# Editing a minibinder against a PRD domain-containing protein

The target was a PRD domain-containing protein from Bacillota.

Target sequence: MNTSEKNSYLIIYVLLDFVRYVKELEKAATTEEEQKRIHEQCDLLQNYCGLYLKQTLGEREVSIFLKEIQDLLA

Starting binder: MEEDVTFEDILELLEDLKENYEDSDDFEDEFIKTASKFRKLLLEKLKNGENITEESLEILADFIDVASEASQ

Computed backbone of the complex, before any changes:
């Protein structure tokens, strides 16, 4: 695995950690209102990361990110 | 005590990473540490009722840019 692949892998997993932690915060919310708010913020985060990854790195990295998000949310 | 870290501190750390991306021995560790600091700030804001701001998204984009330039 070369440096280019290593750094692509690195950013994908850093972003997955962001999503995972926000999702855990959503699960910990005590009111329906707060749960909905954090859910919408999690969706915002996922969409933004996907779009920016596509622009910056490419379709392969976006596909990996989205697949891992599906597994995380399952 | 982690409340002393600011968005300006994160941006400064990212700029240092940008300048040193060819020194790969420390890059991965420093990148993860910086991202963890930013993640903690973002989570505290969300927990306190603050939504993700455009500034937060721009910082997130900077992380992606730094990683992209390092992967070049």
């Amino acid at each position: 695995m070369n440096t280019s692949e290593k750094n692509s892998y690195l950013i994908i997993y850093v972003l997955l950690d962001f999503v995972r932690y926000v999702k855990e915060l959503e699960k910990a919310a005590t009111t329906e209102e707060e749960q909905k708010r954090i859910h919408e913020q999690c969706d915002l985060l996922q969409n933004y990361c996907g779009l920016y990854l596509k622009q910056t790195l490419g379709e392969r990295e976006v596909s990996i990110f989205l697949k891992e998000i599906q597994d995380l949310l399952a | 005590m982690e409340e002393d870290v600011t968005f300006e501190d994160i941006l400064e750390l990212l700029e240092d990473l940008k300048e040193n991306y060819e020194d790969s021995d420390d890059f991965e560790d420093e990148f993860i540490k910086t991202a963890s600091k930013f993640r903690k700030l973002l989570l505290e804001k969300l927990k306190n009722g603050e939504n993700i701001t455009e500034e937060s998204l721009e910082i997130l984009a900077d992380f992606i840019d730094v990683a992209s330039e390092a992967s070049q």

All structures and binding changes here were predicted by computer, not measured.

Mutant 1. N51D/L60I altered the binder's loop residue N51, which hydrogen-bonded to target R37, and L60 in helix 3, which rested on target L15, F18 and C49. Predicted binding went up. D51 formed a salt bridge with target R37, while I60 settled against target F18 and Y48. Pairing a negative charge with the arginine plausibly helped, although neither edit was tested alone. This mutant became the incumbent, the design to beat.

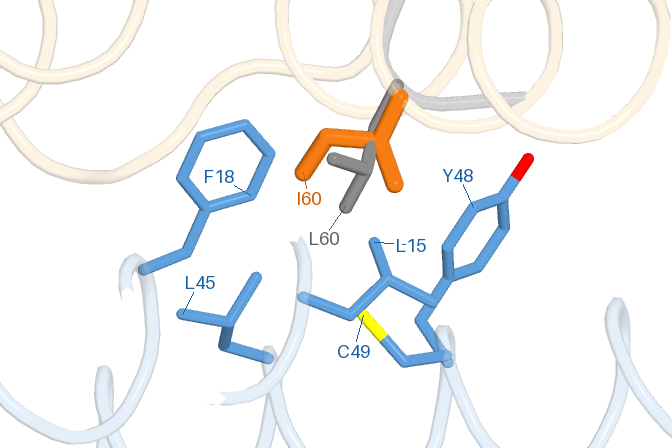
L60I is shown with the old side chain in gray, the new one in orange, and target L15, F18, L45, Y48 and C49 in blue. Only one of the repeated predictions is pictured each time, with dashes for its possible hydrogen bonds; the text follows the consensus of the predictions, so the two can differ.

Mutant 2. In G49Q/F63W/S68L/A70Q, the first three binder positions had only grazed the target, while the backbone of A70 hydrogen-bonded to target N7. This variant was predicted to bind far worse, and the incumbent stayed. W63 reached target F18, L68 met target I11, T56 and L57, and Q70 bonded to target N7. However, binder F27 and F31 lost their packing against target L10 and I11, respectively. The added bulk may have displaced existing contacts.

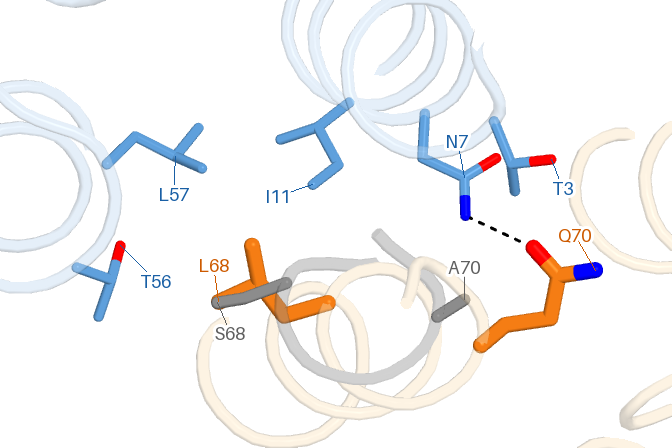
S68L and A70Q are shown with target T3, N7, I11, T56 and L57.

Mutant 3. A35G/S68A trimmed binder A35, which lay in helix 2 against target V14 and F18, and S68, which brushed target T56 and L57. I'd call the pair about neutral for predicted binding, and it was not kept. G35 retained only faint contact, whereas A68 leaned on target L57. Either both changes mattered little or their effects cancelled.

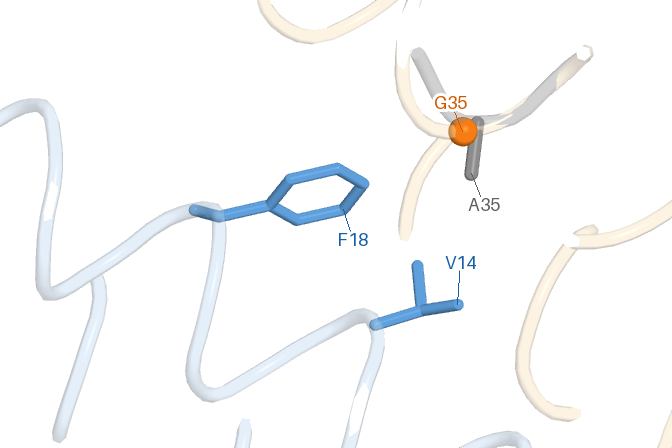
A35G is shown with target V14 and F18.

Mutant 4. A35Q/I64V/A70G changed binder A35, over target V14 and F18, and A70, beside target N7, along with I64, nestled among target I11, L15, Y52, L53 and T56. After these edits, the binder showed a large loss in computed affinity, and they were dropped. Q35 added a hydrogen bond to target D17, but V64 no longer reached target L53, and G70 scarcely met target N7. The new bond probably could not offset thinner packing and a helix-loosening glycine.

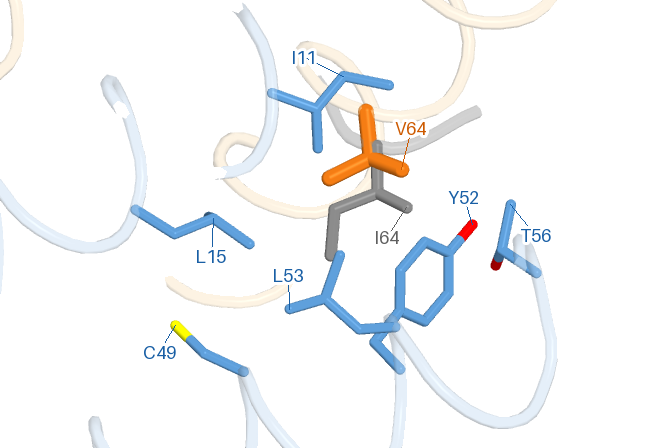
I64V is shown with target I11, L15, C49, Y52, L53 and T56.

Mutant 5. E22L/I32L/L43V replaced a binder loop residue with no lasting target contact and two in helix 2: I32, on target L10, and L43, on target Y21 and V22. For this binder, modelled association was favored over the incumbent. L32 spanned target L10 and Y13, V43 kept only target Y21, and L22 stayed off the interface. Binder F63 also gained packing against target F18. Reshaped hydrophobic side chains may have seated the helices better. All three edits were carried forward.

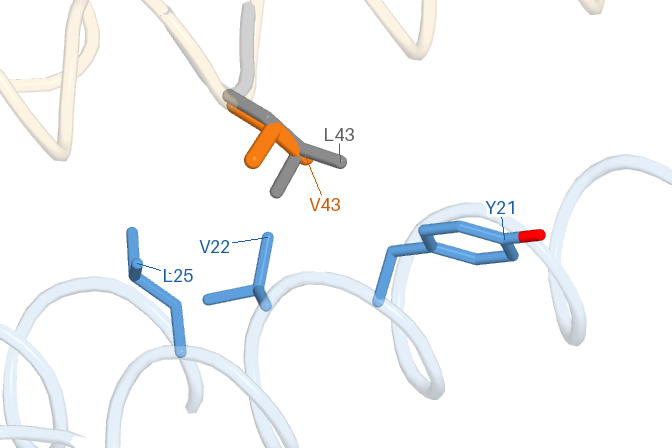
L43V is shown with target Y21, V22 and L25.

Mutant 6. A35G/V66I removed the binder methyl group facing target V14 and F18 and enlarged V66, a helix 3 residue outside the interface. It yielded a binder expected to grip about as firmly as the incumbent, which remained in place. G35 only skimmed the target, and I66 found no stable partner. The methyl at position 35 thus seemed dispensable.

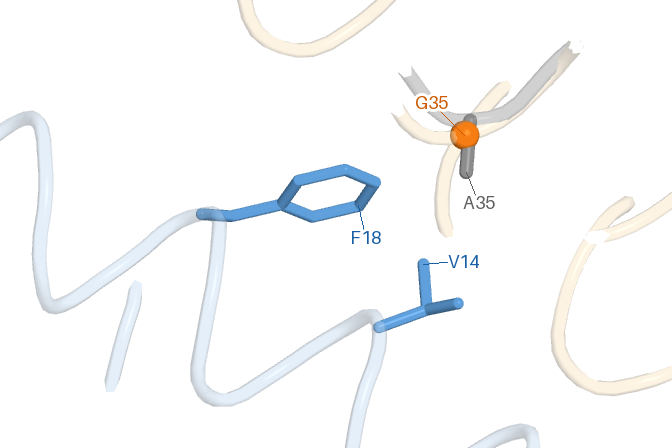
A35G is shown beside target V14 and F18.

Mutant 7. F31V/L46D/F63H altered three hydrophobic binder residues. F31 covered target L10, I11 and V14, L46 lay against target V22 and Q41, and F63 touched target F18. Predicted binding fell sharply, and the mutant was set aside. It could not be placed reliably on the target, so its contacts were unknown. Shrinking one hydrophobic side chain and making the others polar or charged probably removed too much nonpolar surface.

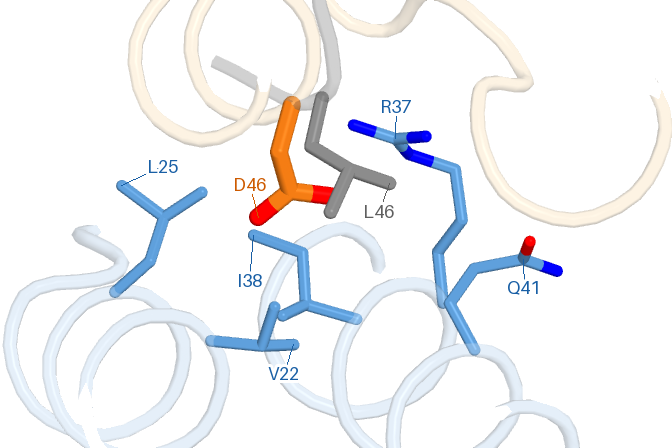
L46D is overlaid on the earlier design's pose, with target V22, L25, R37, I38 and Q41.

Mutant 8. A61P/S68A edited the binder's helix 3, where A61 sat against target Y48 and Y52 and S68 now touched target L57. The variant was predicted to bind far worse and was discarded. P61 kept only target Y52, A68 made faint contact, and the backbone of binder L57 lost its hydrogen bond to target Y48. Since S68A had been tolerated in mutant 3, the likelier cause was proline, which lacks the backbone hydrogen that a helix needs.

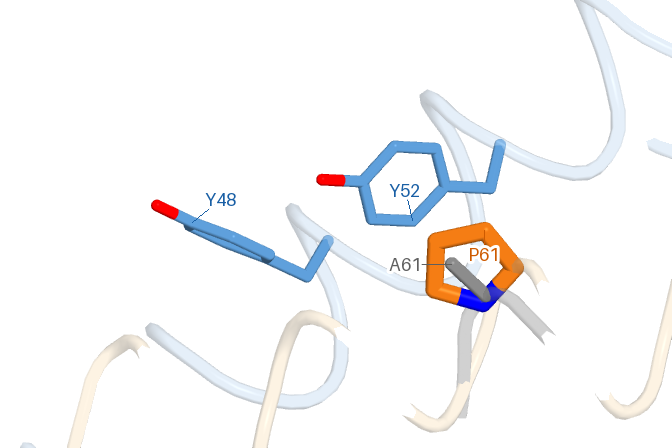
A61P is shown with target Y48 and Y52.

Mutant 9. F27M/L32H/R39Y/E50D changed binder F27, on target N7 and L10; L32, on target L10 and Y13; R39, salt-bridged to target D17; and E50, which grazed target R37. I'd call it a heavy loser for predicted binding, so the incumbent stood. M27, H32 and D50 held no persistent contacts, and Y39 hydrogen-bonded to target D17 and the backbone of target V14. Those bonds apparently could not replace both the charge pair and the packing around target L10.

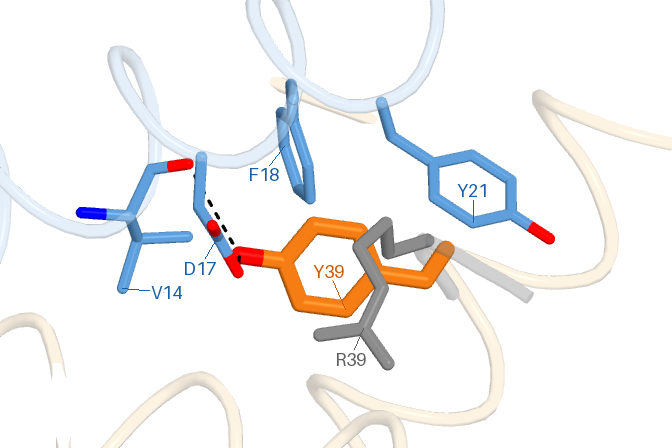
R39Y is shown with target V14, D17, F18 and Y21.

Mutant 10. L17I/A35G/A67V/S68A combined an edit in binder helix 1, outside the interface, with edits at A35, on target V14 and F18; A67, on target I11; and S68, on target L57. Afterward, the binder showed a gain in predicted affinity and became the incumbent. V67 pressed against target N7 and I11, and binder I64 extended to target L57. G35 and A68 touched only lightly, and I17 stayed out of contact. Because A35G/S68A had been neutral earlier, the fuller valine was a plausible contributor, though it was never isolated.

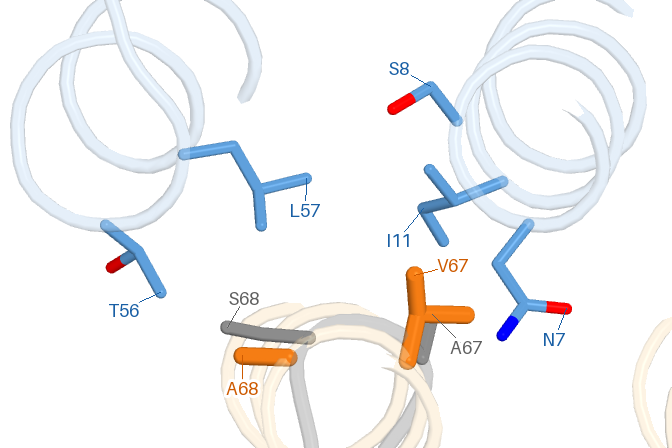
A67V and S68A are shown with target N7, S8, I11, T56 and L57.

Mutant 11. F31Y/L32P/L46F edited binder helix 2, where F31 and L32 shared the patch around target L10 and L46 met target V22 and Q41. Computed association was strongly disfavored relative to the incumbent, which was retained. No dependable bound arrangement emerged, so contacts could not explain the result. Proline may have distorted the helix, and the larger aromatic side chains may have fitted poorly.

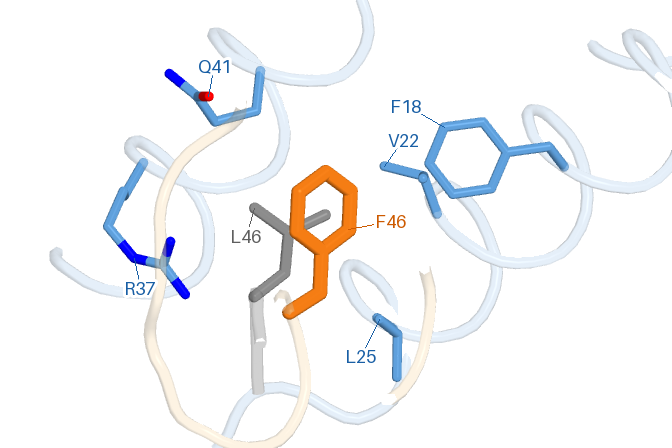
L46F is shown with target F18, V22, L25, R37 and Q41.

Mutant 12. F38Y/L46N/D51S replaced binder F38, on target F18; L46, on target V22 and Q41; and D51, the partner of target R37. It yielded a binder predicted to grip far less firmly, and it was not kept. The binder sat differently, with Y38 barely reaching target F18, N46 against target L25, and S51 disengaged. Losing the leucine and the salt bridge together probably unmoored this end of the interface.

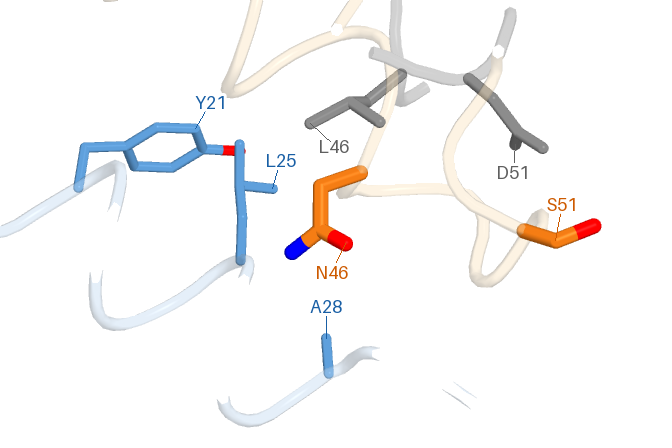
L46N and D51S are shown with target Y21, L25 and A28, with the old binder overlaid on the new pose.

Mutant 13. L57P/A61S/A68V ran along binder helix 3. L57 packed against and hydrogen-bonded to target Y48, A61 met target Y48 and Y52, and A68 brushed target T56 and L57. Predicted binding dropped steeply, leaving the incumbent unchanged. The mutant's placement was too uncertain to reveal contacts. Proline may have disturbed the fit around target Y48, but the other edits could have contributed.

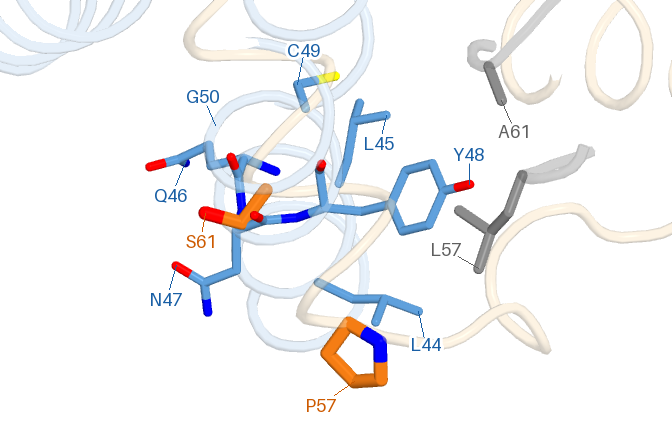
L57P and A61S are overlaid on the earlier design's pose, with target residues L44 through G50.

Mutant 14. R39A/A61V shortened the binder arginine paired with target D17 and enlarged the alanine facing target Y48 and Y52. This variant bound worse in the prediction and was dropped. A39 still touched target F18 and Y21 but could form no salt bridge. V61 kept its tyrosine partners, yet binder L57 lost its hydrogen bond to target Y48, and binder I60 slipped off the same ring. The missing charge, crowding by valine, or both could have been responsible.

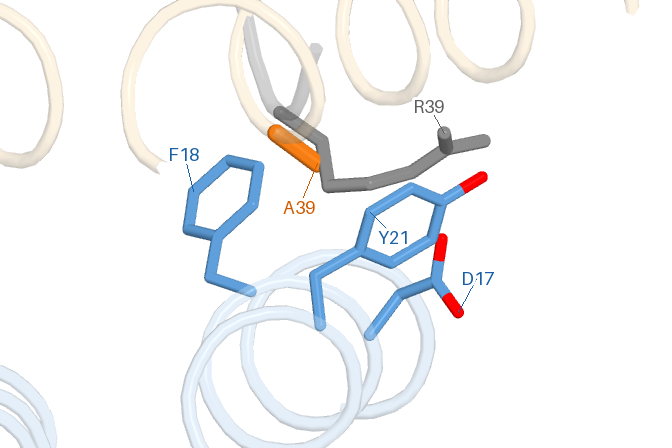
R39A is shown with target D17, F18 and Y21.

Mutant 15. F38Y/I52V/I60T changed binder F38, on target F18; loop residue I52, on target Q41 and L44; and I60, on target F18 and Y48. I'd call it a loser for modelled binding by a wide margin, and the incumbent held. Y38 stayed on target F18, but T60 left it, V52 hardly reached target Q41, and binder D51 lost its salt bridge. Smaller side chains at 52 and 60 may have left the loop poorly supported.

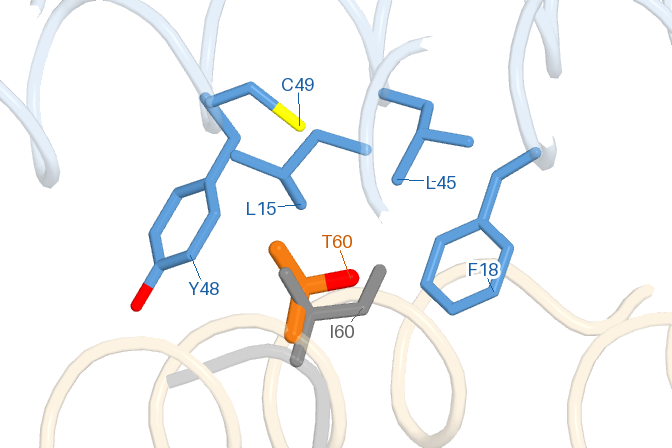
I60T is shown with target L15, F18, L45, Y48 and C49.

Mutant 16. L42M/K47S edited binder helix 2, where L42 lightly touched target V22 and L45 and K47 rested on target L25. After these edits, the binder was roughly level with the incumbent in predicted affinity and did not replace it. M42 reached target F18, and S47 still met target L25, suggesting that this contact did not need lysine's length or charge.

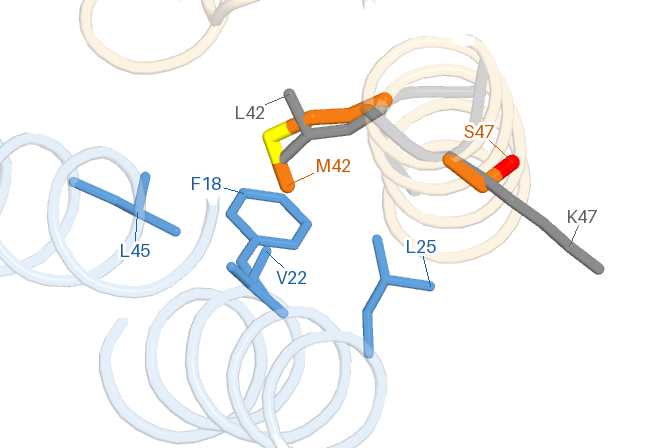
L42M and K47S are shown with target F18, V22, L25 and L45.

The best design overall was mutant 10, which had accumulated L17I/E22L/I32L/A35G/L43V/N51D/L60I/A67V/S68A. It was predicted to bind far better than the starting binder, with a confidently modelled interface.

Final binder: MEEDVTFEDILELLEDIKENYLDSDDFEDEFLKTGSKFRKLLVEKLKNGEDITEESLEIIADFIDVVAEASQ

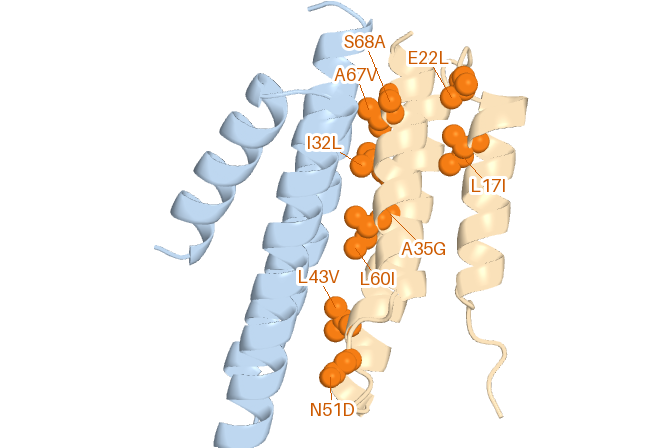
The final complex is shown with the target in pale blue, the binder in pale orange, and side chains that differ from the start as orange spheres.

Against this target, the predictions favored a closely fitted hydrophobic face on two binder helices. F27, F31 and L32 covered the patch around target L10, while F38, I60 and F63 gathered around target F18. L46 met target V22, I52 met target L44, and I64 and V67 shared target I11. The favored designs also paired charges, with binder R39 opposite target D17 and binder D51 opposite target R37. Small residues sufficed at binder positions 35 and 68, and alanine remained the preferred choice at 61, against the target's tyrosines.

The predictions disfavored mutants that put proline in these helices, made the main hydrophobic positions polar, removed either salt bridge, or added bulk at 35, 61 or 68. Because edits always came in groups, each single-position preference remained an inference.